Client: Which surface of the target, a helix-turn-helix domain-containing protein, does this 74-residue minibinder cover?

Target: MAKRFIQLAEVAEILDISSAQAYALVRSGDLPAIKVGGRGQWRVESTQLEDYIQRMYADTRAFVATHPLGSSADD

Starting binder: SIIEMMKAAYSAEDYARLRALLSYLRRNTTHKDVKDFLAESMESADEMARNGPDESEFEEMIVMTRNMIREHMQ

Predicted starting complex, target first:
């Protein structure tokens, strides 16, 4: 059974980032999250994490498209 | 260790001491996100002082604080 809501420490493990970076993502709103009972427990819905990952893939594609490695039309 | 002192303060319902330990950690880092998390945690300790213990909040506070100490406060 897959968890619908994930704790910040688990988000950090899944994305292979620090706990401080995971906190920054939810605190900034870049990764949508909720506070259970409105009191400080951050939770990330698994579909929101997946959407975040897809946005990062799209950002990478855009970066690569605008910063091609030194290939010219003749390379 | 600071983590064990936090656990002892929480078990004793000494939320003023819990807050003081979090404040100490906050003064001992320059990492913005770690400082912000610890400030949010100090607010949680103040709320526990008013409303009583919150086991799930404290459990998450401990996990995140331990990770941040290991990651950024050696």
């Amino acid at each position: 059974m897959a968890k619908r809501f994930i704790q910040l420490a688990e988000v950090a493990e899944i994305l292979d980032i620090s706990s401080a970076q995971a906190y920054a993502l939810v605190r900034s709103g870049d990764l949508p999250a909720i506070k259970v009972g409105g009191r400080g427990q951050w939770r990330v819905e698994s579909t929101q994490l997946e959407d975040y990952i897809q946005r990062m893939y799209a950002d990478t594609r855009a970066f690569v498209a605008t910063h091609p490695l030194g290939s010219s039309a003749d390379d | 260790s600071i983590i064990e002192m936090m656990k002892a303060a929480y078990s004793a319902e000494d939320y003023a001491r819990l807050r003081a330990l979090l404040s100490y950690l906050r003064r001992n880092t320059t990492h913005k996100d770690v400082k912000d998390f610890l400030a949010e945690s100090m607010e949680s300790a103040d709320e526990m002082a008013r409303n009583g213990p919150d086991e799930s909040e404290f459990e998450e506070m401990i996990v995140m604080t331990r990770n941040m100490i290991r990651e950024h406060m050696q």

Consultant: Its third and fourth helices cover a helical patch made of target Leu8, Ala9, Ser19, Ala20, Tyr23 and Ala24, and reach a basic loop region carrying Lys35, Arg39 and Arg43. All structures and outcomes here are computed rather than measured, with binding changes reflecting how a structure predictor scores each variant's interface.

Client: What does V63E do?

Consultant: Binder Val63, on helix 4, only grazes target Ala9. The candidate scores level with the start, which remains the incumbent, the best design so far. The new glutamate lies near target Glu13, and repulsion may offset the hydrogen bond that binder Glu60 gains to the backbone of target Leu8.

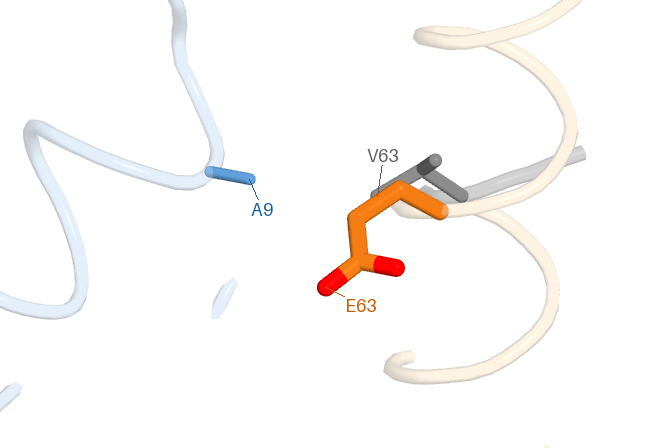
V63E beside target Ala9, with the old side chain gray, the new one orange and target residues blue. Only one of the repeated predictions is pictured each time, with dashes for its possible hydrogen bonds; some don't hold up in repeat predictions, and the text doesn't count them.

Client: What about F37M with E60W?

Consultant: Binder Phe37, on helix 3, rests against target Tyr23, and Glu60, on helix 4, forms a salt bridge with target Arg43. This candidate comes out far behind in the prediction, with no reliable placement on the target. Losing the aromatic contact, the charge pair or both could be responsible.

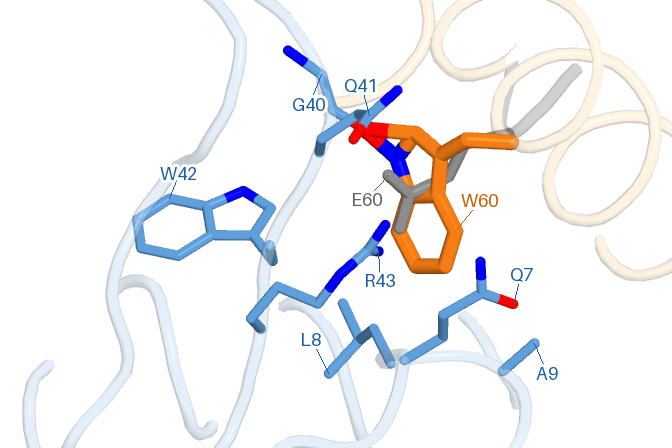
E60W among target Gln7, Gln41, Trp42 and Arg43.

Client: And N67M?

Consultant: Binder Asn67, on helix 4, hydrogen-bonds to target Ser19. Predicted affinity is essentially unchanged, so the incumbent stays. Methionine lies against target Ala9 and Ser19, suggesting that nonpolar contact can stand in for this hydrogen bond.

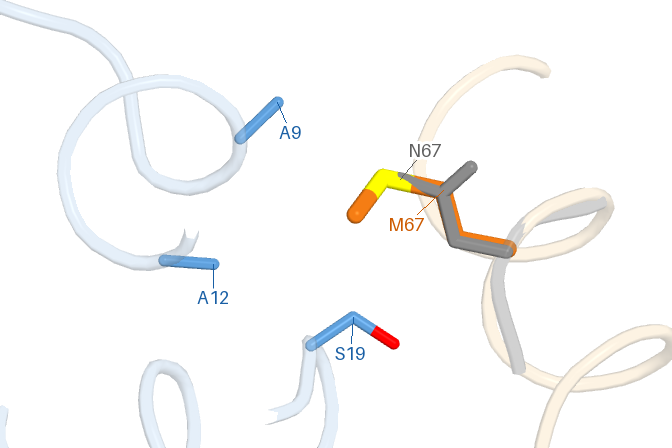
N67M near target Ala9, Ala12 and Ser19.

Client: How does H31N fare?

Consultant: His31 sits in a binder loop and just brushes target Ala20. The score hardly moves, and the substitution is not kept. Asparagine makes the same marginal contact, which probably explains the indifference.

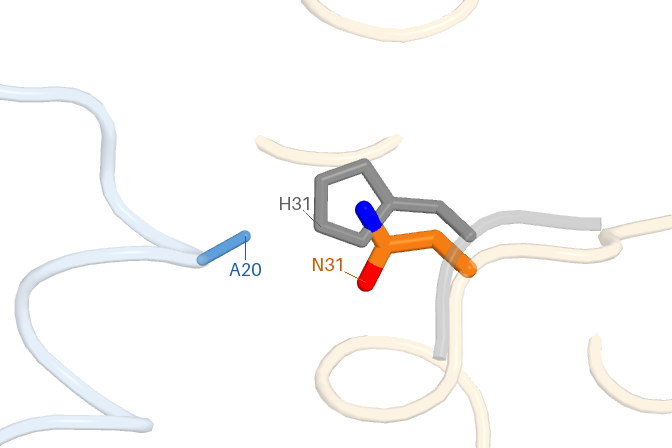
H31N beside target Ala20.

Client: What happens with S11E and E13K?

Consultant: Binder Ser11, on helix 1, and Glu13, in a loop, have no consistent contact with the target. The pair is expected to enhance affinity and becomes the incumbent. Neither new residue has a regular target partner either, so the contacts do not explain the gain.

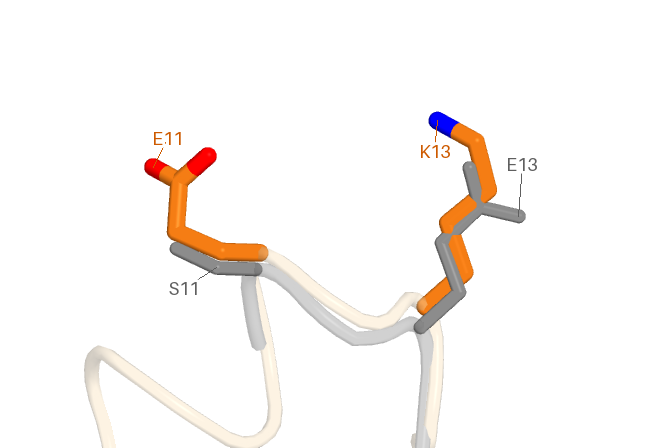
S11E and E13K, with no target residue close enough to be drawn.

Client: How about M64W with E71N?

Consultant: Both are on binder helix 4. Met64 nestles among target Leu8, Ala9 and Ser19, while Glu71 lies along target Ser18 and Ser19 and hydrogen-bonds to the latter's backbone. The candidate scores far below the incumbent and yields no trustworthy complex. Tryptophan may be too bulky for that niche, or asparagine too short to reach the backbone.

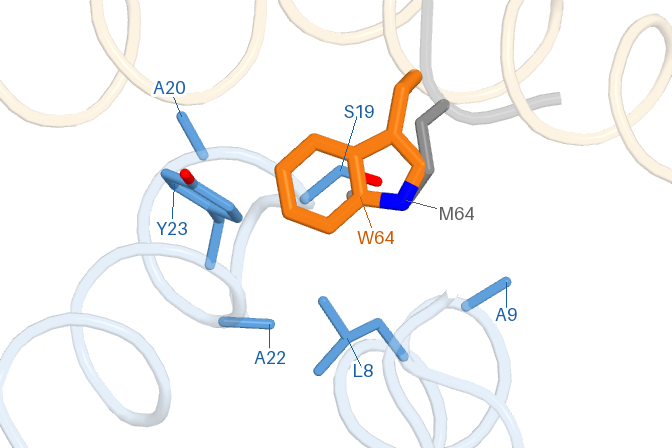
M64W among target Leu8, Ala9, Ser19 and Tyr23.

Client: And H31W with E57Y?

Consultant: Binder His31 skims target Ala20. Glu57, on helix 4, touches target Gly40 and Gln41 and hydrogen-bonds to the Gln41 backbone. This pair is inferior by the score. Tryptophan finds no stable partner, and tyrosine lies along target Arg39 to Gln41 without the backbone bond. Binder Asp54 also loses a hydrogen bond to target Gln41, so weaker polar anchoring may contribute.

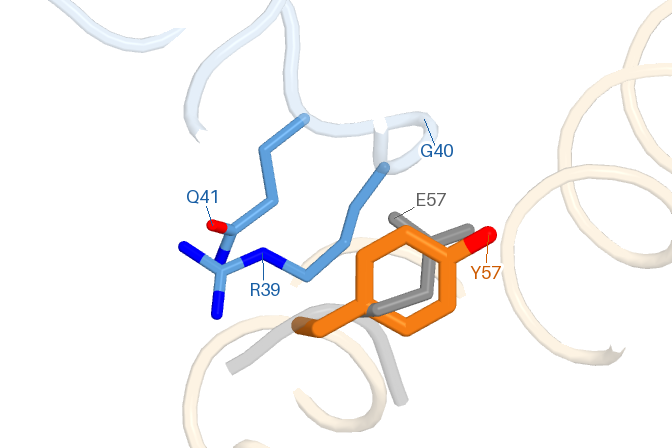
E57Y beside target Arg39, Gly40 and Gln41.

Client: What comes of D36E with E47K?

Consultant: On binder helix 3, Asp36 contacts target Tyr23, and Glu47 only just reaches target Arg39 in the incumbent's model. The substitutions are expected to reduce affinity. Glu36 keeps the tyrosine contact and adds a salt bridge to target Arg27, while Lys47 meets target Gly38. Positive charge beside the basic loop plausibly costs more than the new bridge returns.

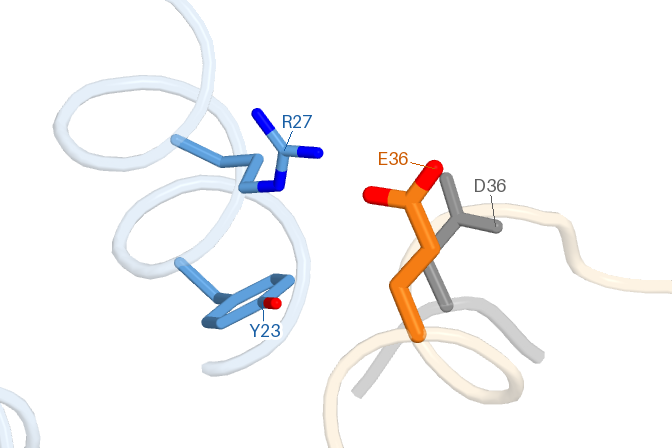
D36E near target Tyr23 and Arg27.

Client: What about V34Y with E71F?

Consultant: Binder Val34, on helix 3, grazes target Ala20, and Glu71 holds the backbone of target Ser19. The prediction puts this candidate far behind and cannot settle on a bound arrangement. Phenylalanine cannot supply that side-chain hydrogen bond, and either ring might crowd the target helix.

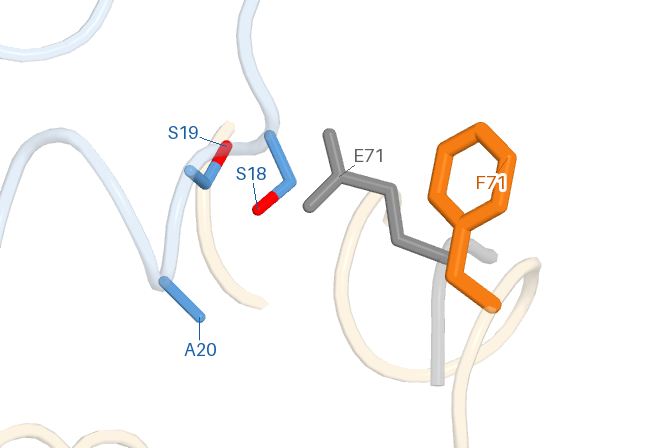
E71F beside target Ser18, Ser19 and Ala20.

Client: How does V63E do on the present incumbent?

Consultant: Binder Val63 again makes only glancing contact with target Ala9. This time the candidate scores above the incumbent, so V63E joins S11E and E13K. Glu63 settles against target Ala9, while binder Glu57 gains a salt bridge to target Arg39 and gives up its Gly40 contact and Gln41 backbone bond. A subtly different seating may help, but since the same substitution is neutral in the starting design, its benefit appears to depend on context.

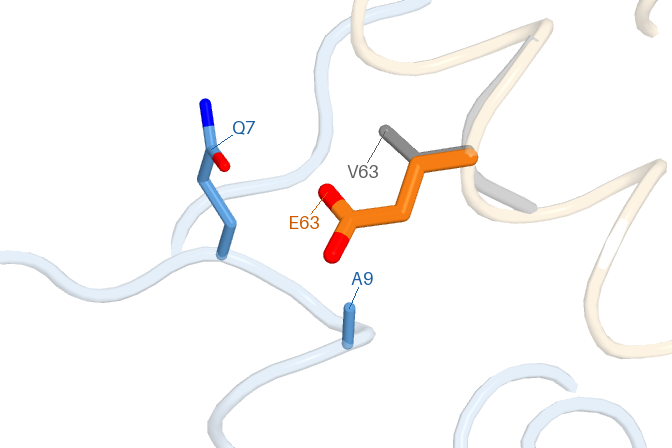
V63E near target Gln7 and Ala9.

Client: And D33G with E40M?

Consultant: On binder helix 3, Asp33 covers target Ala20 and Ala24. Glu40 touches and hydrogen-bonds to target Tyr23 and Trp42, and pairs with target Lys35. Predicted affinity drops sharply, and no dependable binding mode emerges. Methionine cannot reproduce that polar network, and glycine may loosen the helix as well as removing a contact.

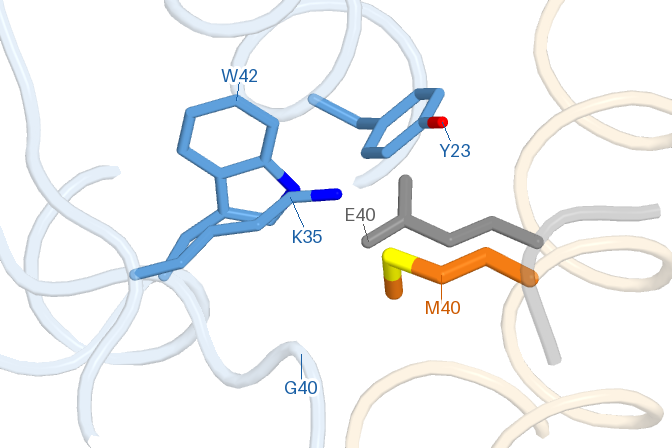
E40M among target Tyr23, Lys35 and Trp42.

Client: What do E43D and M48T do?

Consultant: Binder Glu43 and Met48, both on helix 3, lack persistent target contacts. The candidate comes out ahead, and both substitutions are carried forward. Asp43 still has no partner, but Thr48 hydrogen-bonds to target Arg39. Binder Glu60 also gains a hydrogen bond to target Gln41, although binder Asp54 loses its salt bridge with Arg39. The new bonds to the loop may account for the gain, but neither substitution is tested alone.

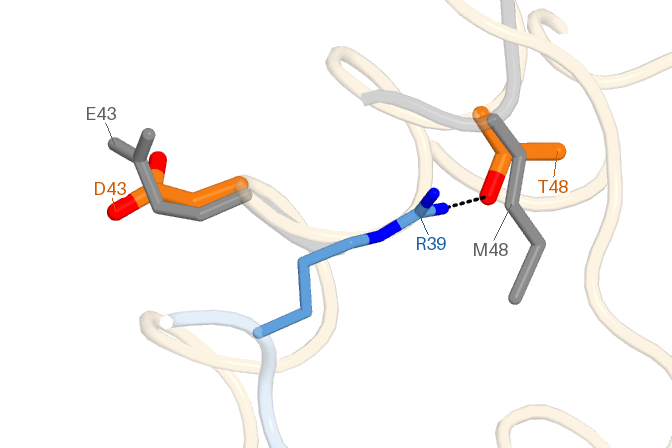
M48T and E43D, shown with target Arg39.

Client: How about E47R with N67D?

Consultant: Binder Glu47 now forms a salt bridge with target Arg39, and Asn67 bonds to target Ser19. This pair scores far below the incumbent. Arg47 reaches the Arg39 backbone but forfeits the charge pair. Asp67 keeps the serine bond, while binder Glu63 and Met64 both lose target Ala9. As with lysine at 47, charge repulsion is a reasonable suspect, though N67D may share the cost.

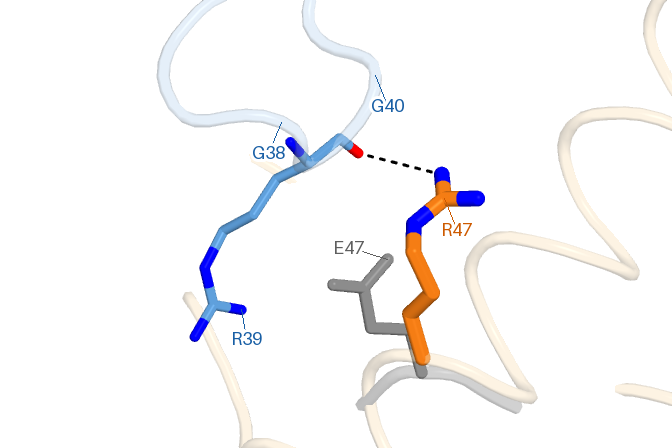
E47R beside target Gly38, Arg39 and Gly40.

Client: And D33L with N67Y?

Consultant: Binder Asp33 sits over target Ala20 and Ala24, and Asn67 has its hydrogen bond to target Ser19. The candidate is greatly inferior by the score, and its position on the target is uncertain. Since methionine is tolerated at 67, losing that bond alone seems an unlikely cause. Tyrosine's bulk or the change at 33 may matter more.

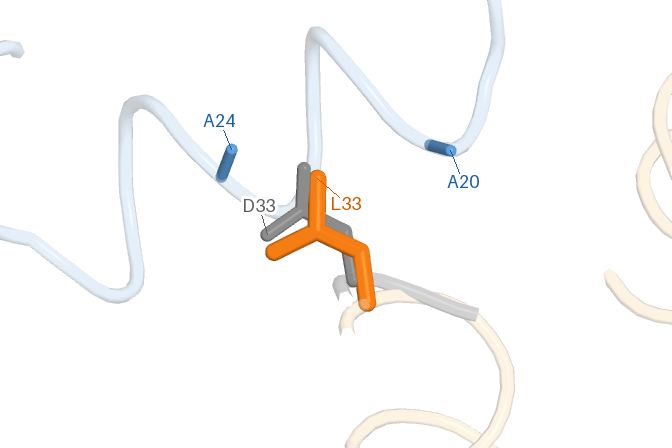
D33L near target Ala20 and Ala24.

Client: What happens with D33Y and M68T?

Consultant: Binder Asp33 touches those same two alanines, and Met68, on helix 4, leans on target Ser19 and Ala20. The pair is expected to reduce affinity greatly. Tyr33 spreads over target Tyr23, Ala24 and Arg27, while Thr68 falls out of regular contact. Binder Glu47 and Glu57 lose their salt bridges to target Arg39, suggesting that altered side-chain sizes here disturb the fit further away.

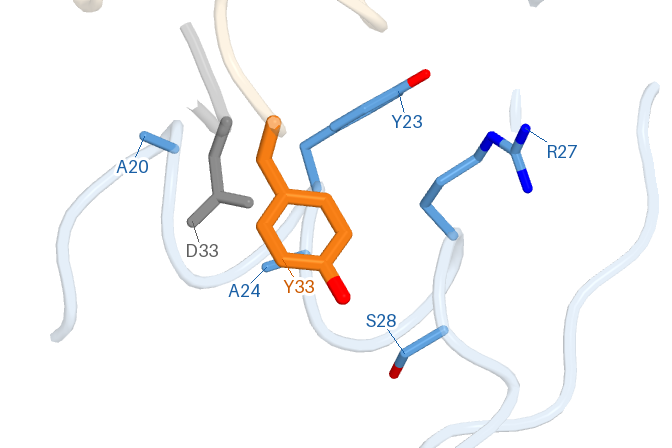
D33Y among target Ala20, Tyr23, Ala24 and Arg27.

Client: How do F37I and S56L fare?

Consultant: Binder Phe37 meets target Tyr23, and Ser56, on helix 4, hydrogen-bonds to target Gln41. The candidate trails by a wide margin, with no credible docked structure. Isoleucine, like methionine earlier, may be a poor substitute for the ring, but leucine also removes a hydrogen-bonding group, so the causes cannot be separated.

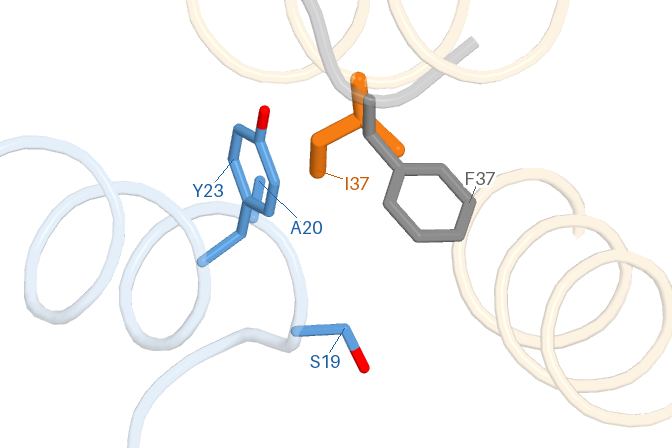
F37I near target Ser19, Ala20 and Tyr23.

Client: What about E60T with E63M?

Consultant: Binder Glu60 touches target Gln7, hydrogen-bonds to Gln41 and pairs with Arg43, while binder Glu63 rests on target Ala9. This candidate scores far lower. Met63 keeps the alanine contact, but Thr60 scarcely reaches its former partners. Losing the long acidic side chain at 60 seems the likelier cause.

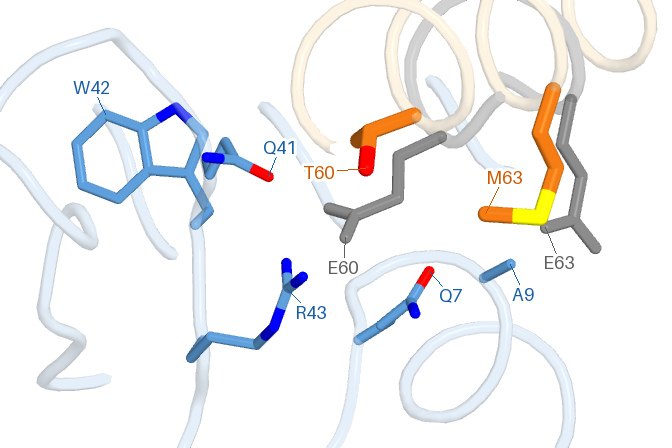
E60T and E63M with target Gln7, Ala9, Gln41 and Arg43.

Client: And E60Y with N67A?

Consultant: Binder Glu60 engages target Gln7, Gln41 and Arg43, and Asn67 bonds to target Ser19. A large loss of affinity is predicted, and the binder has no convincing placement. Tyrosine, like tryptophan and threonine, lacks the charge to pair with Arg43, which may be the common problem. Alanine at 67 could add to it.

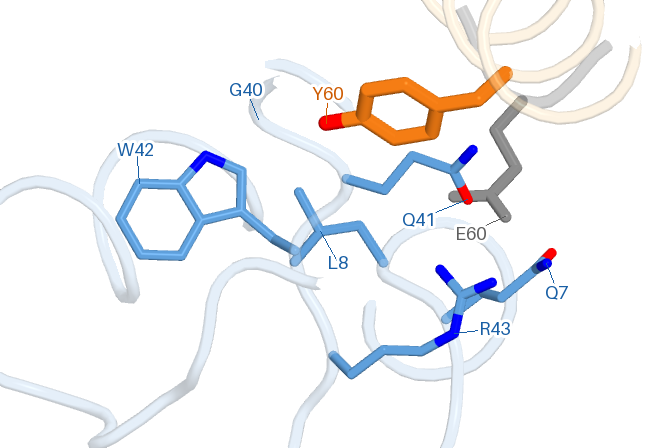
E60Y among target Gln7, Gln41, Trp42 and Arg43.

Client: What do E63F and E71N do?

Consultant: Binder Glu63 contacts target Ala9, and Glu71 lies against target Ser18 and Ser19, bonding to the backbone. The pair comes out far behind. Phe63 touches target Ala9 and Glu13, but Asn71 merely brushes Ser18, and binder Glu47 loses its bridge to target Arg39. The shorter residue at 71 may release an anchor that the ring's added contact cannot replace.

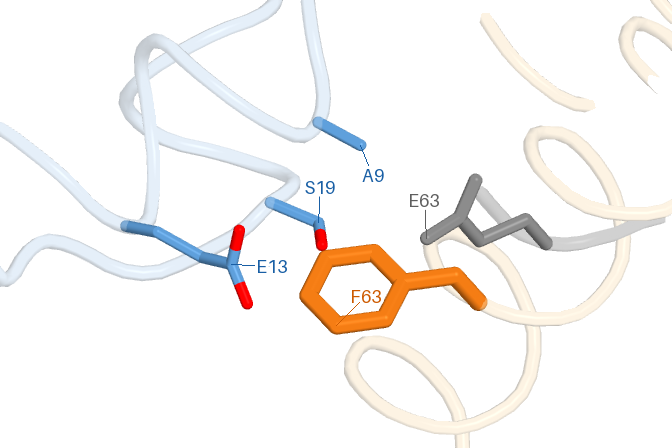
E63F near target Ala9, Glu13 and Ser19.

Client: Which design is best overall?

Consultant: The incumbent carrying S11E, E13K, E43D, M48T and V63E. It scores far above the start, and its interface is confidently predicted.

Final binder: SIIEMMKAAYEAKDYARLRALLSYLRRNTTHKDVKDFLAESMDSADETARNGPDESEFEEMIEMTRNMIREHMQ

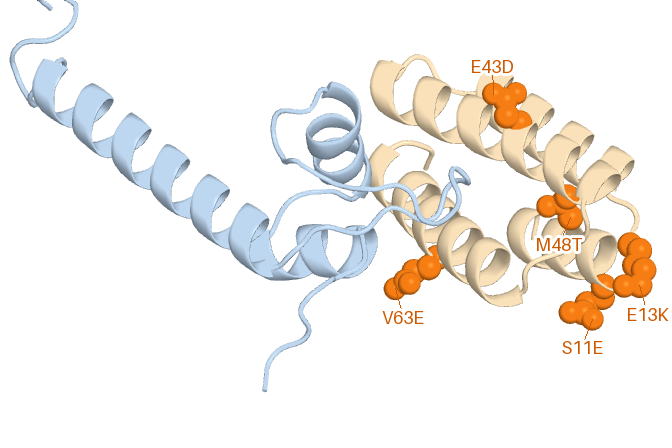
The final complex, with the target pale blue, the binder pale orange and side chains that differ from the start as orange spheres.

Client: What does this target want from a binder?

Consultant: The predictions favor acidic and hydrogen-bonding side chains facing its basic loop. Binder Glu40 ties together target Lys35, Tyr23 and Trp42. Binder Glu47, Glu57 and Thr48 surround target Arg39, binder Glu60 pairs with target Arg43, and binder Ser56 bonds to target Gln41.

On the helical patch, they favor retaining the binder's fit: compact Asp33 over the alanines, aromatic Phe37 against the tyrosine, flexible Met64 and Met68, and a glutamate at 71 long enough to reach the backbone of target Ser19. Binder position 67 accepts asparagine or methionine in the starting design, while glutamate at 63 helps only once S11E and E13K are present.

They disfavor positive charge at binder position 47, loss of the acid at 40 or 60, shorter residues at 68 or 71, and large rings pushed into the helical patch. Those warnings all come from paired substitutions, so the cost at any single position remains an inference.